The target is a bacterial cupin domain-containing protein. Its site consists of exposed strands and nearby loops, and the binder is a nanobody (VHH) of 125 residues.

Target sequence: MKNQEVKKKGRRKASRTIQIDNENVRVTSWLFEPNTETGWHKHVYNYIVVPQSEGTLSIENKETKVLHHLKMGKSYYRELGVEHNVINKNDYSFSFIEIELK

Starting nanobody: QVQLVESGGGSVQAGGSLRLSCAASGNLSRFLLMGWFRQGPGKEREGVASIFIFDGDEYYTDSVKGRFTISQDNAKNTIYLQMNSLKPEDTAMYFCAGILKNFPPYKFNEKFPYWGRGTQVTVSS

Predicted complex (target, then binder):
Amino acid sequence: MKNQEVKKKGRRKASRTIQIDNENVRVTSWLFEPNTETGWHKHVYNYIVVPQSEGTLSIENKETKVLHHLKMGKSYYRELGVEHNVINKNDYSFSFIEIELK
Amino acid sequence: QVQLVESGGGSVQAGGSLRLSCAASGNLSRFLLMGWFRQGPGKEREGVASIFIFDGDEYYTDSVKGRFTISQDNAKNTIYLQMNSLKPEDTAMYFCAGILKNFPPYKFNEKFPYWGRGTQVTVSS
């Protein structure tokens, strides 16, 4: 019964706030309260993530599930084409800034 | 120091059931993820089931789906593995393991840092 076909339960969406959106960049603030997610999405721009707090991301892609730890201020870069859902499975909130390079 | 203590192992006939317990020192809420692993004779240790402590999401390896159930009791700081329809292939030493919510991994492939000593499960034909 605990199941091999876990139905996707509607999980609340993380808060997103667009801070800058021009012809060169889009800068988005993300706040993940407990049990919130981005939803499934594919990145169409190269992007930088700038953690604003410490937190462990649960990342689901088509093949696997991984944990990725954010350290405040320790930025990282990803190339376009990443397709995943980012989920906060912790009992605490975390946040980061996403800078998409158009 | 984190301590994890398994219990509930034993011998059972094929088709039978067992429930394993893993008692954690301190609050279960200190963990992000806990799980059960097993190692059969001459085999490598493999993951069996895991549970995210806060939201309760459960994950199972294919060979145990539908037969095994992981669960938690936060009041007792314990996770369980209910094992039904046991097969001789399930014979193994079963280990409880955990990842703390405040002890971030550095490496790409995450490694569980805390382990119990294990409890033996033997399923006879």

Residues are numbered sequentially along each chain, not by an antibody scheme. At the outset, the nanobody's CDR2 faces target Arg11, Lys65 and the loop from Lys89 to Asp91, while CDR1 touches Thr56 and Leu67, and CDR3 reaches His69 and Asp91. All structures and binding effects here are predicted by computation, not measured in a laboratory. Each mutant is made from and compared with the working design, the best so far.

## Mutant 1

Problem: What does F108I, in the binder's CDR3, do?

Solution: It is predicted to be deleterious. Phe108 has no stable contact with the target, yet with isoleucine the complex cannot be modelled reliably. The contacts offer no explanation, though the ring may support the loop's shape.

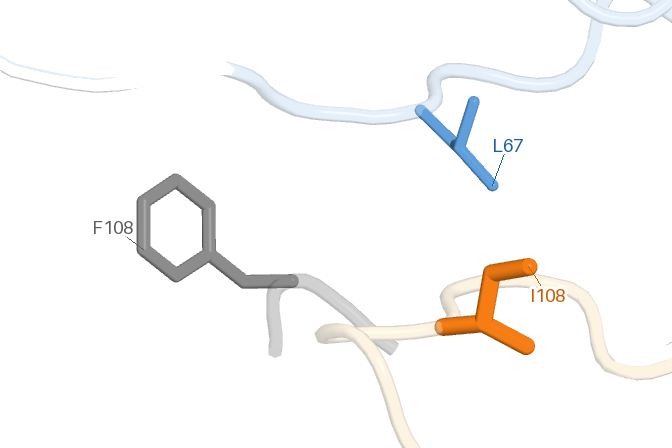
F108I near target Leu67, overlaid on the earlier pose, with the old side chain gray, the new one orange and target residues blue. The close-ups each come from a single predicted structure, whose polar contacts are dashed; some don't hold up in repeat predictions, and the text doesn't count them.

## Mutant 2

Problem: Y106F removes a hydroxyl from CDR3. How does the mutant fare?

Solution: The predicted effect is neutral. Tyr106 only grazes target Lys71, and Phe106 makes no lasting contact as the binder shifts. The hydroxyl seems dispensable here, and the working design is unchanged.

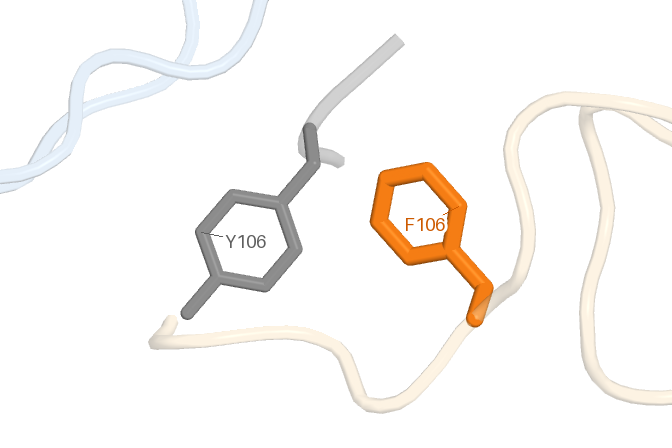
Y106F, with the old binder overlaid on the new pose and no target residue close enough to draw.

## Mutant 3

Problem: What follows from pairing L32F in CDR1 with Y59S in CDR2?

Solution: Together they are predicted to be deleterious. Binder Leu32 packs against target Thr56 and Leu67, while Tyr59 rests on Lys65 and hydrogen-bonds to Lys89. The mutant has no dependable pose. Phenylalanine may crowd its site, or serine may be too short, but the effects cannot be separated.

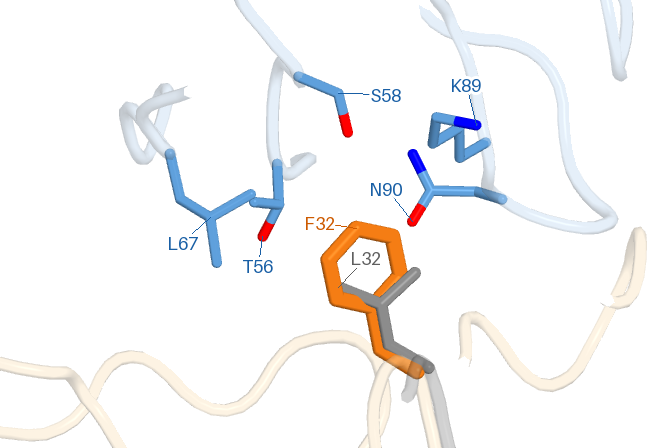
L32F beside target Thr56, Ser58, Leu67, Lys89 and Asn90.

## Mutant 4

Problem: How does CDR2 take D57Y and E58D together?

Solution: The prediction is deleterious, with no convincing placement of the binder. Its Asp57 forms salt bridges with target Arg11 and Lys89, whereas Glu58 has no steady partner. Losing the charge at 57 is a plausible cause, although neither swap is tested alone.

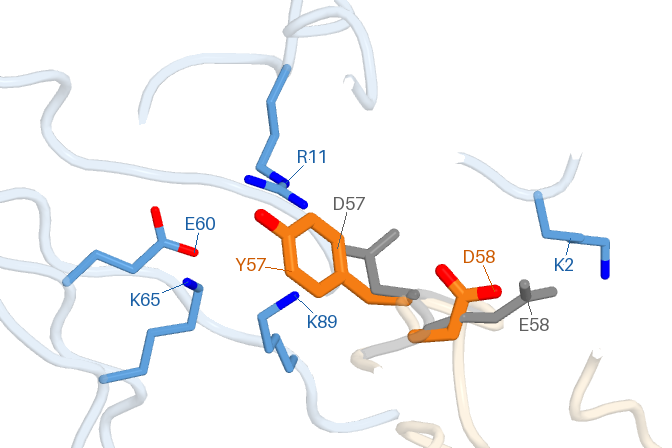
D57Y and E58D, overlaid on the earlier pose, near target Lys2, Arg11, Glu60, Lys65 and Lys89.

## Mutant 5

Problem: K101R keeps a positive charge in CDR3. What is its effect?

Solution: This swap is predicted to be deleterious. Binder Lys101 packs against target Asp91 and forms a salt bridge with it. Arginine could pair likewise, but no trustworthy pose emerges, so its bulkier tip may fit poorly in this version of the binder.

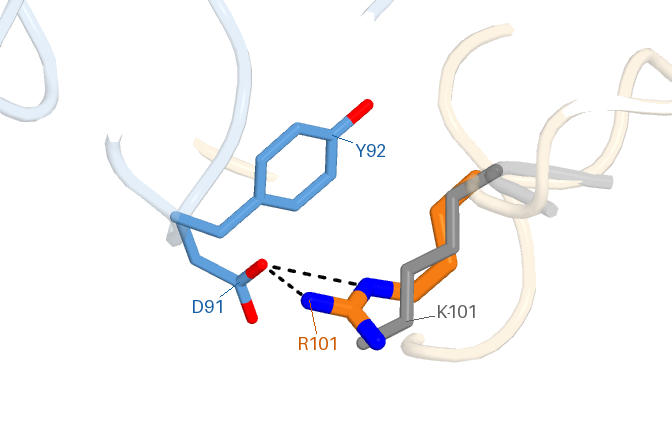
K101R beside target Asp91 and Tyr92.

## Mutant 6

Problem: What happens with P104G in CDR3?

Solution: A deleterious effect is predicted. Pro104 has no regular contact with the target, yet the glycine mutant cannot be positioned with confidence. Proline restricts the backbone and glycine frees it, so the loop may lose a useful shape.

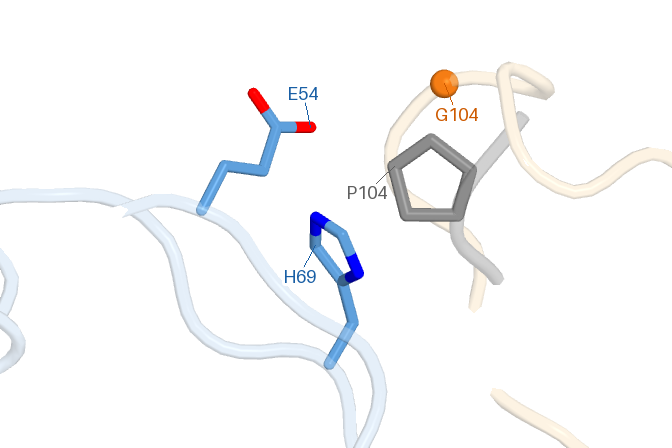
P104G, overlaid on the earlier pose, near target Glu54 and His69.

## Mutant 7

Problem: L32S puts a small polar residue in CDR1. What results?

Solution: It is predicted to be deleterious, and the pose becomes uncertain. Binder Leu32 covers target Thr56 and Leu67, and serine probably offers too little nonpolar surface to replace it.

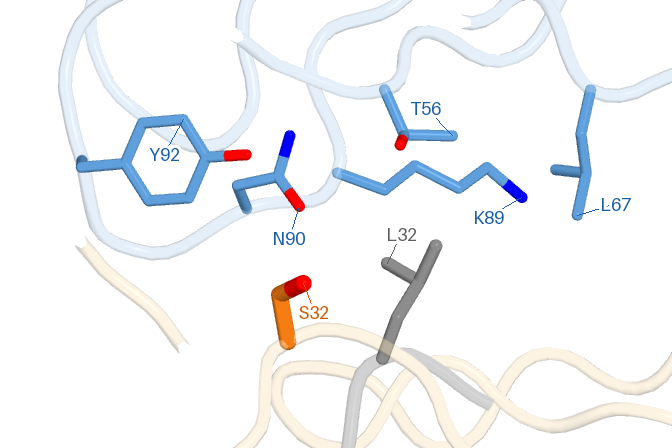
L32S beside target Thr56, Leu67, Lys89, Asn90 and Tyr92.

## Mutant 8

Problem: D55T removes a negative charge from CDR2. How does it compare?

Solution: It is predicted to be strongly beneficial and joins the working design. Binder Asp55 forms salt bridges with target Arg11 and Lys89. Thr55 gives these up, keeps the packing on Lys89 and adds packing on Asn35 as the pose moves. With binder Asp57 nearby to supply charge, a compact neutral residue may suit this spot better.

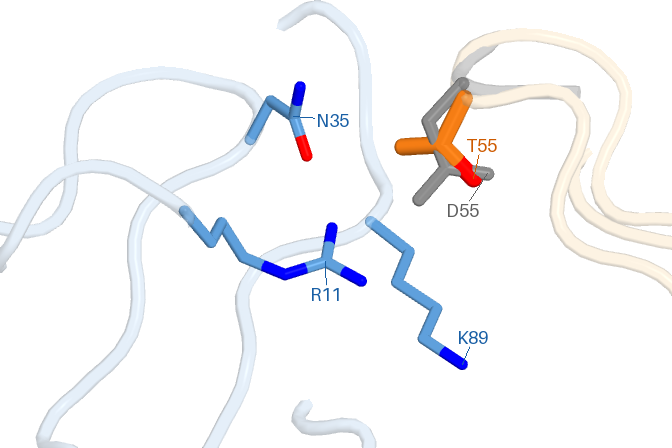
D55T beside target Arg11, Asn35 and Lys89.

## Mutant 9

Problem: What does P105R do in CDR3?

Solution: The swap is predicted to be beneficial and is carried forward. Pro105 has no steady contact in the working design, whereas Arg105 packs on target Val66, which binder Asn109 releases. The pose shifts, and binder Asn102 settles against target His69. Backbone hydrogen bonds now link binder Pro104 to His69 and binder Tyr106 to Leu67. Removing this proline may let the loop lie along the target strand.

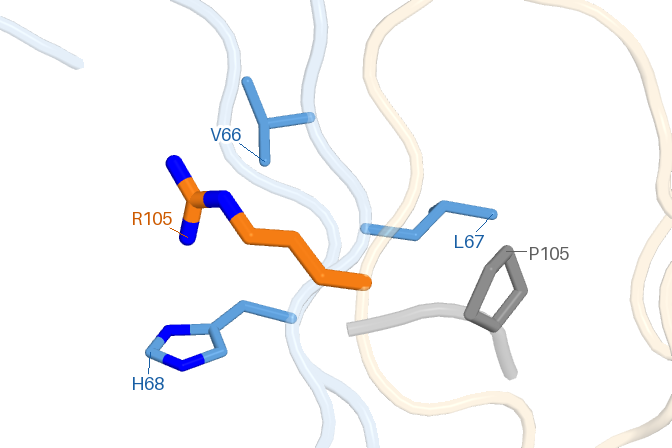
P105R near target Val66, Leu67 and His68, with the old binder overlaid on the new pose.

## Mutant 10

Problem: How does F108L in CDR3 affect the working design?

Solution: It is predicted to be strongly deleterious. Binder Phe108 now packs on target Lys65 and shares a backbone hydrogen bond with it, but Leu108 holds no contact. Binder Lys101 gains packing on Asp91, while Asn102 and Pro104 lose His69 and Arg105 loses Val66. The ring appears to steady much of CDR3.

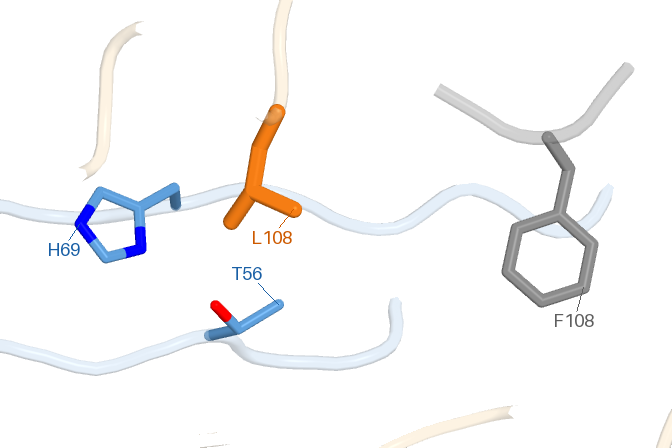
F108L with target Thr56 and His69, the old binder overlaid on the new pose.

## Mutant 11

Problem: N102Q lengthens a CDR3 side chain by one carbon. What is the outcome?

Solution: The predicted outcome is deleterious. Binder Asn102 rests on target His69, whereas Gln102 merely brushes Tyr92. Binder Asp57 gains a salt bridge with Lys8, but Arg105 leaves Val66 and Lys107 leaves Thr64. The shorter amide seems to seat the loop better.

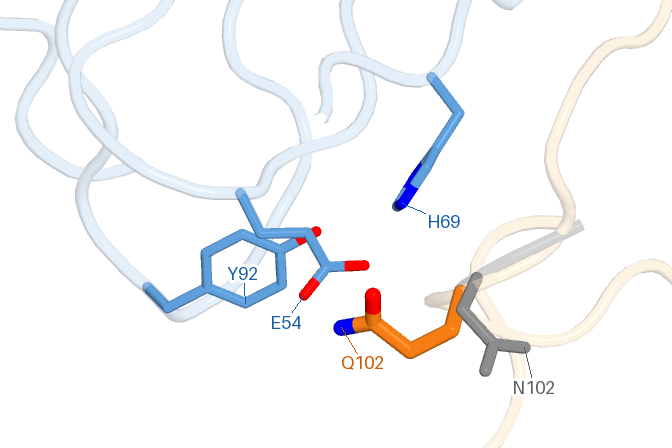
N102Q near target Glu54, His69 and Tyr92.

## Mutant 12

Problem: What comes of combining F54D in CDR2 with Y106G in CDR3?

Solution: The pair is predicted to be strongly deleterious, leaving no reliable pose. Binder Phe54 packs against target Pro34, Asn90 and Asp91, and Tyr106 lies on Leu67, bonded to its backbone. Both rings disappear, and Asp54 might repel Asp91. Either swap could be responsible.

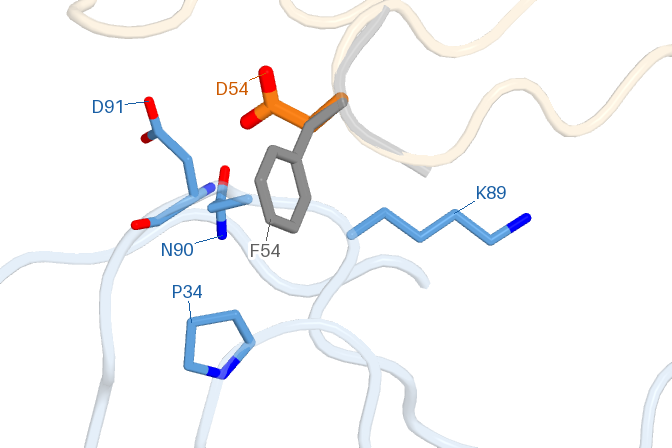
F54D, overlaid on the earlier pose, near target Pro34, Lys89, Asn90 and Asp91.

## Mutant 13

Problem: M34L exchanges nonpolar residues in CDR1. Does it matter?

Solution: It is predicted to be deleterious. Neither residue steadily touches the target, yet binder Pro104 loses its backbone bond to target His69 and Lys107 loses Thr64. The effect is presumably indirect, perhaps through the nanobody's internal packing.

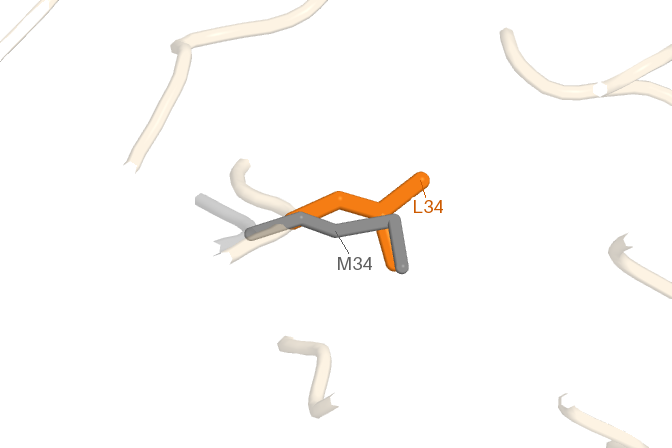
M34L, with no target residue close enough to draw.

## Mutant 14

Problem: P104D brings an acid into CDR3. How does it fare?

Solution: The prediction is deleterious. Binder Pro104 bonds to the backbone of target His69. Asp104 instead forms a salt bridge with Lys71 but sits near the like charge of Glu54. Binder Leu32 and Lys101 gain packing on Asn90 and Asp91, while Asn102 loses His69, Arg105 loses Val66 and Tyr106 loses its backbone bond to Leu67. As with glycine, lost rigidity may matter, here compounded by repulsion.

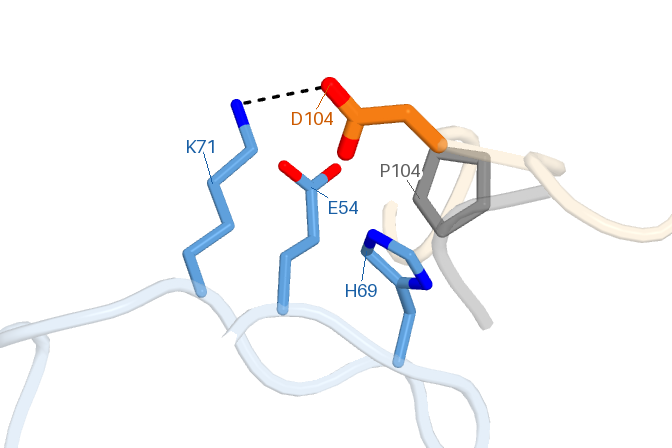
P104D near target Glu54, His69 and Lys71, with the old binder overlaid on the new pose.

## Mutant 15

Problem: What do K101R and Y106F do together in the current CDR3?

Solution: They are predicted to be beneficial, and both enter the working design. Binder Arg101 keeps the salt bridge with target Asp91, adds a backbone hydrogen bond to Thr56 and packs on Tyr92. Phe106 preserves tyrosine's contacts with Leu67. Binder Phe54 loses Pro34, and Lys107 loses Thr64 and Val66.

Neither swap is isolated in this background, so the credit cannot be divided. Singly, in the starting design, K101R is predicted to be deleterious and Y106F neutral, which suggests that the shifted pose or the pairing matters.

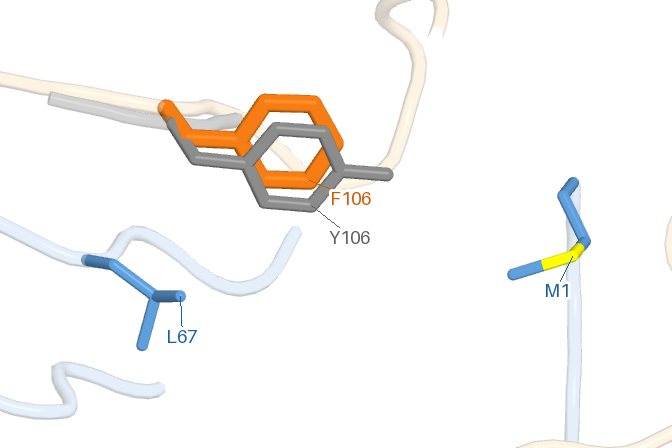
Y106F beside target Met1 and Leu67.

## Mutant 16

Problem: What is the effect of E58F in CDR2 with I99L in CDR3?

Solution: This combination is predicted to be deleterious. Before and after, binder residue 58 only skims target Glu5 and Val6, and residue 99 only skims Leu67. The contacts explain neither the decline nor which swap causes it.

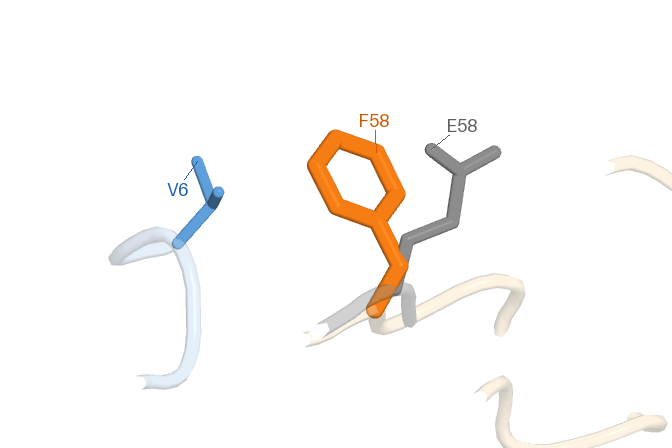
E58F beside target Val6.

## Mutant 17

Problem: How does F108I in CDR3 fare in the present working design?

Solution: It is again predicted to be deleterious. Binder Ile108 keeps the backbone bond and packing with target Lys65, but lacks phenylalanine's contact with Leu67. As with leucine, a branched side chain seems a poor substitute for the broad ring.

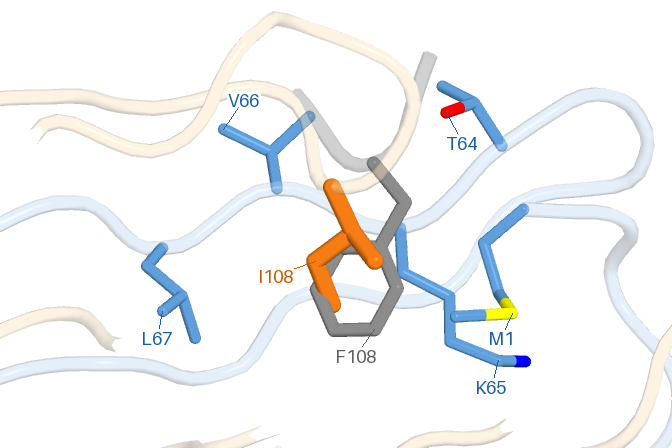
F108I beside target Met1, Thr64, Lys65, Val66 and Leu67.

## What the target wants

The best design carries D55T, K101R, P105R and Y106F. It is predicted to be far better than the start, with a confidently modelled interface.

Final nanobody: QVQLVESGGGSVQAGGSLRLSCAASGNLSRFLLMGWFRQGPGKEREGVASIFIFTGDEYYTDSVKGRFTISQDNAKNTIYLQMNSLKPEDTAMYFCAGILRNFPRFKFNEKFPYWGRGTQVTVSS

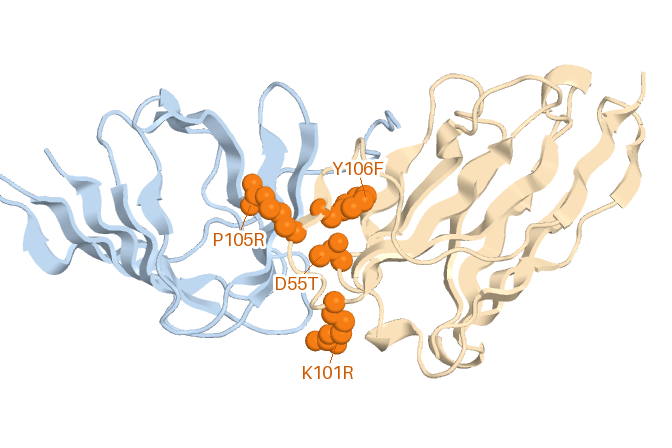
The final complex, with the target pale blue, the binder pale orange and side chains that differ from the start as orange spheres.

The predictions favor a CDR3 laid along the target strand, with backbone bonds from binder Pro104, Phe106 and Phe108 to His69, Leu67 and Lys65. They favor rigid proline at 104, short asparagine at 102 against His69, and arginine at 105, which packs on Val66 and hydrogen-bonds to His68. Target Leu67 is a nonpolar hub, covered by binder Leu32, Phe52, Phe106 and Phe108.

At the target's loop from Lys89 to Tyr92, the favored design has neutral Thr55 and acidic Asp57 beside Lys89, the latter also pairing with Lys7 and Arg11. Binder Tyr59 hydrogen-bonds to Lys89, Phe54 covers Asn90 and Asp91, and Arg101, accompanied by Phe106, pairs with Asp91. Framework Phe37 and Tyr60 add packing on target Met1 and Val6.

The predictions argue against serine at binder position 32, leucine at 34, glutamine at 102, glycine or aspartate at 104, and leucine or isoleucine at 108. Removing Phe54, Asp57, Tyr59 or the ring at 106 also looks risky, although that evidence comes only from paired swaps.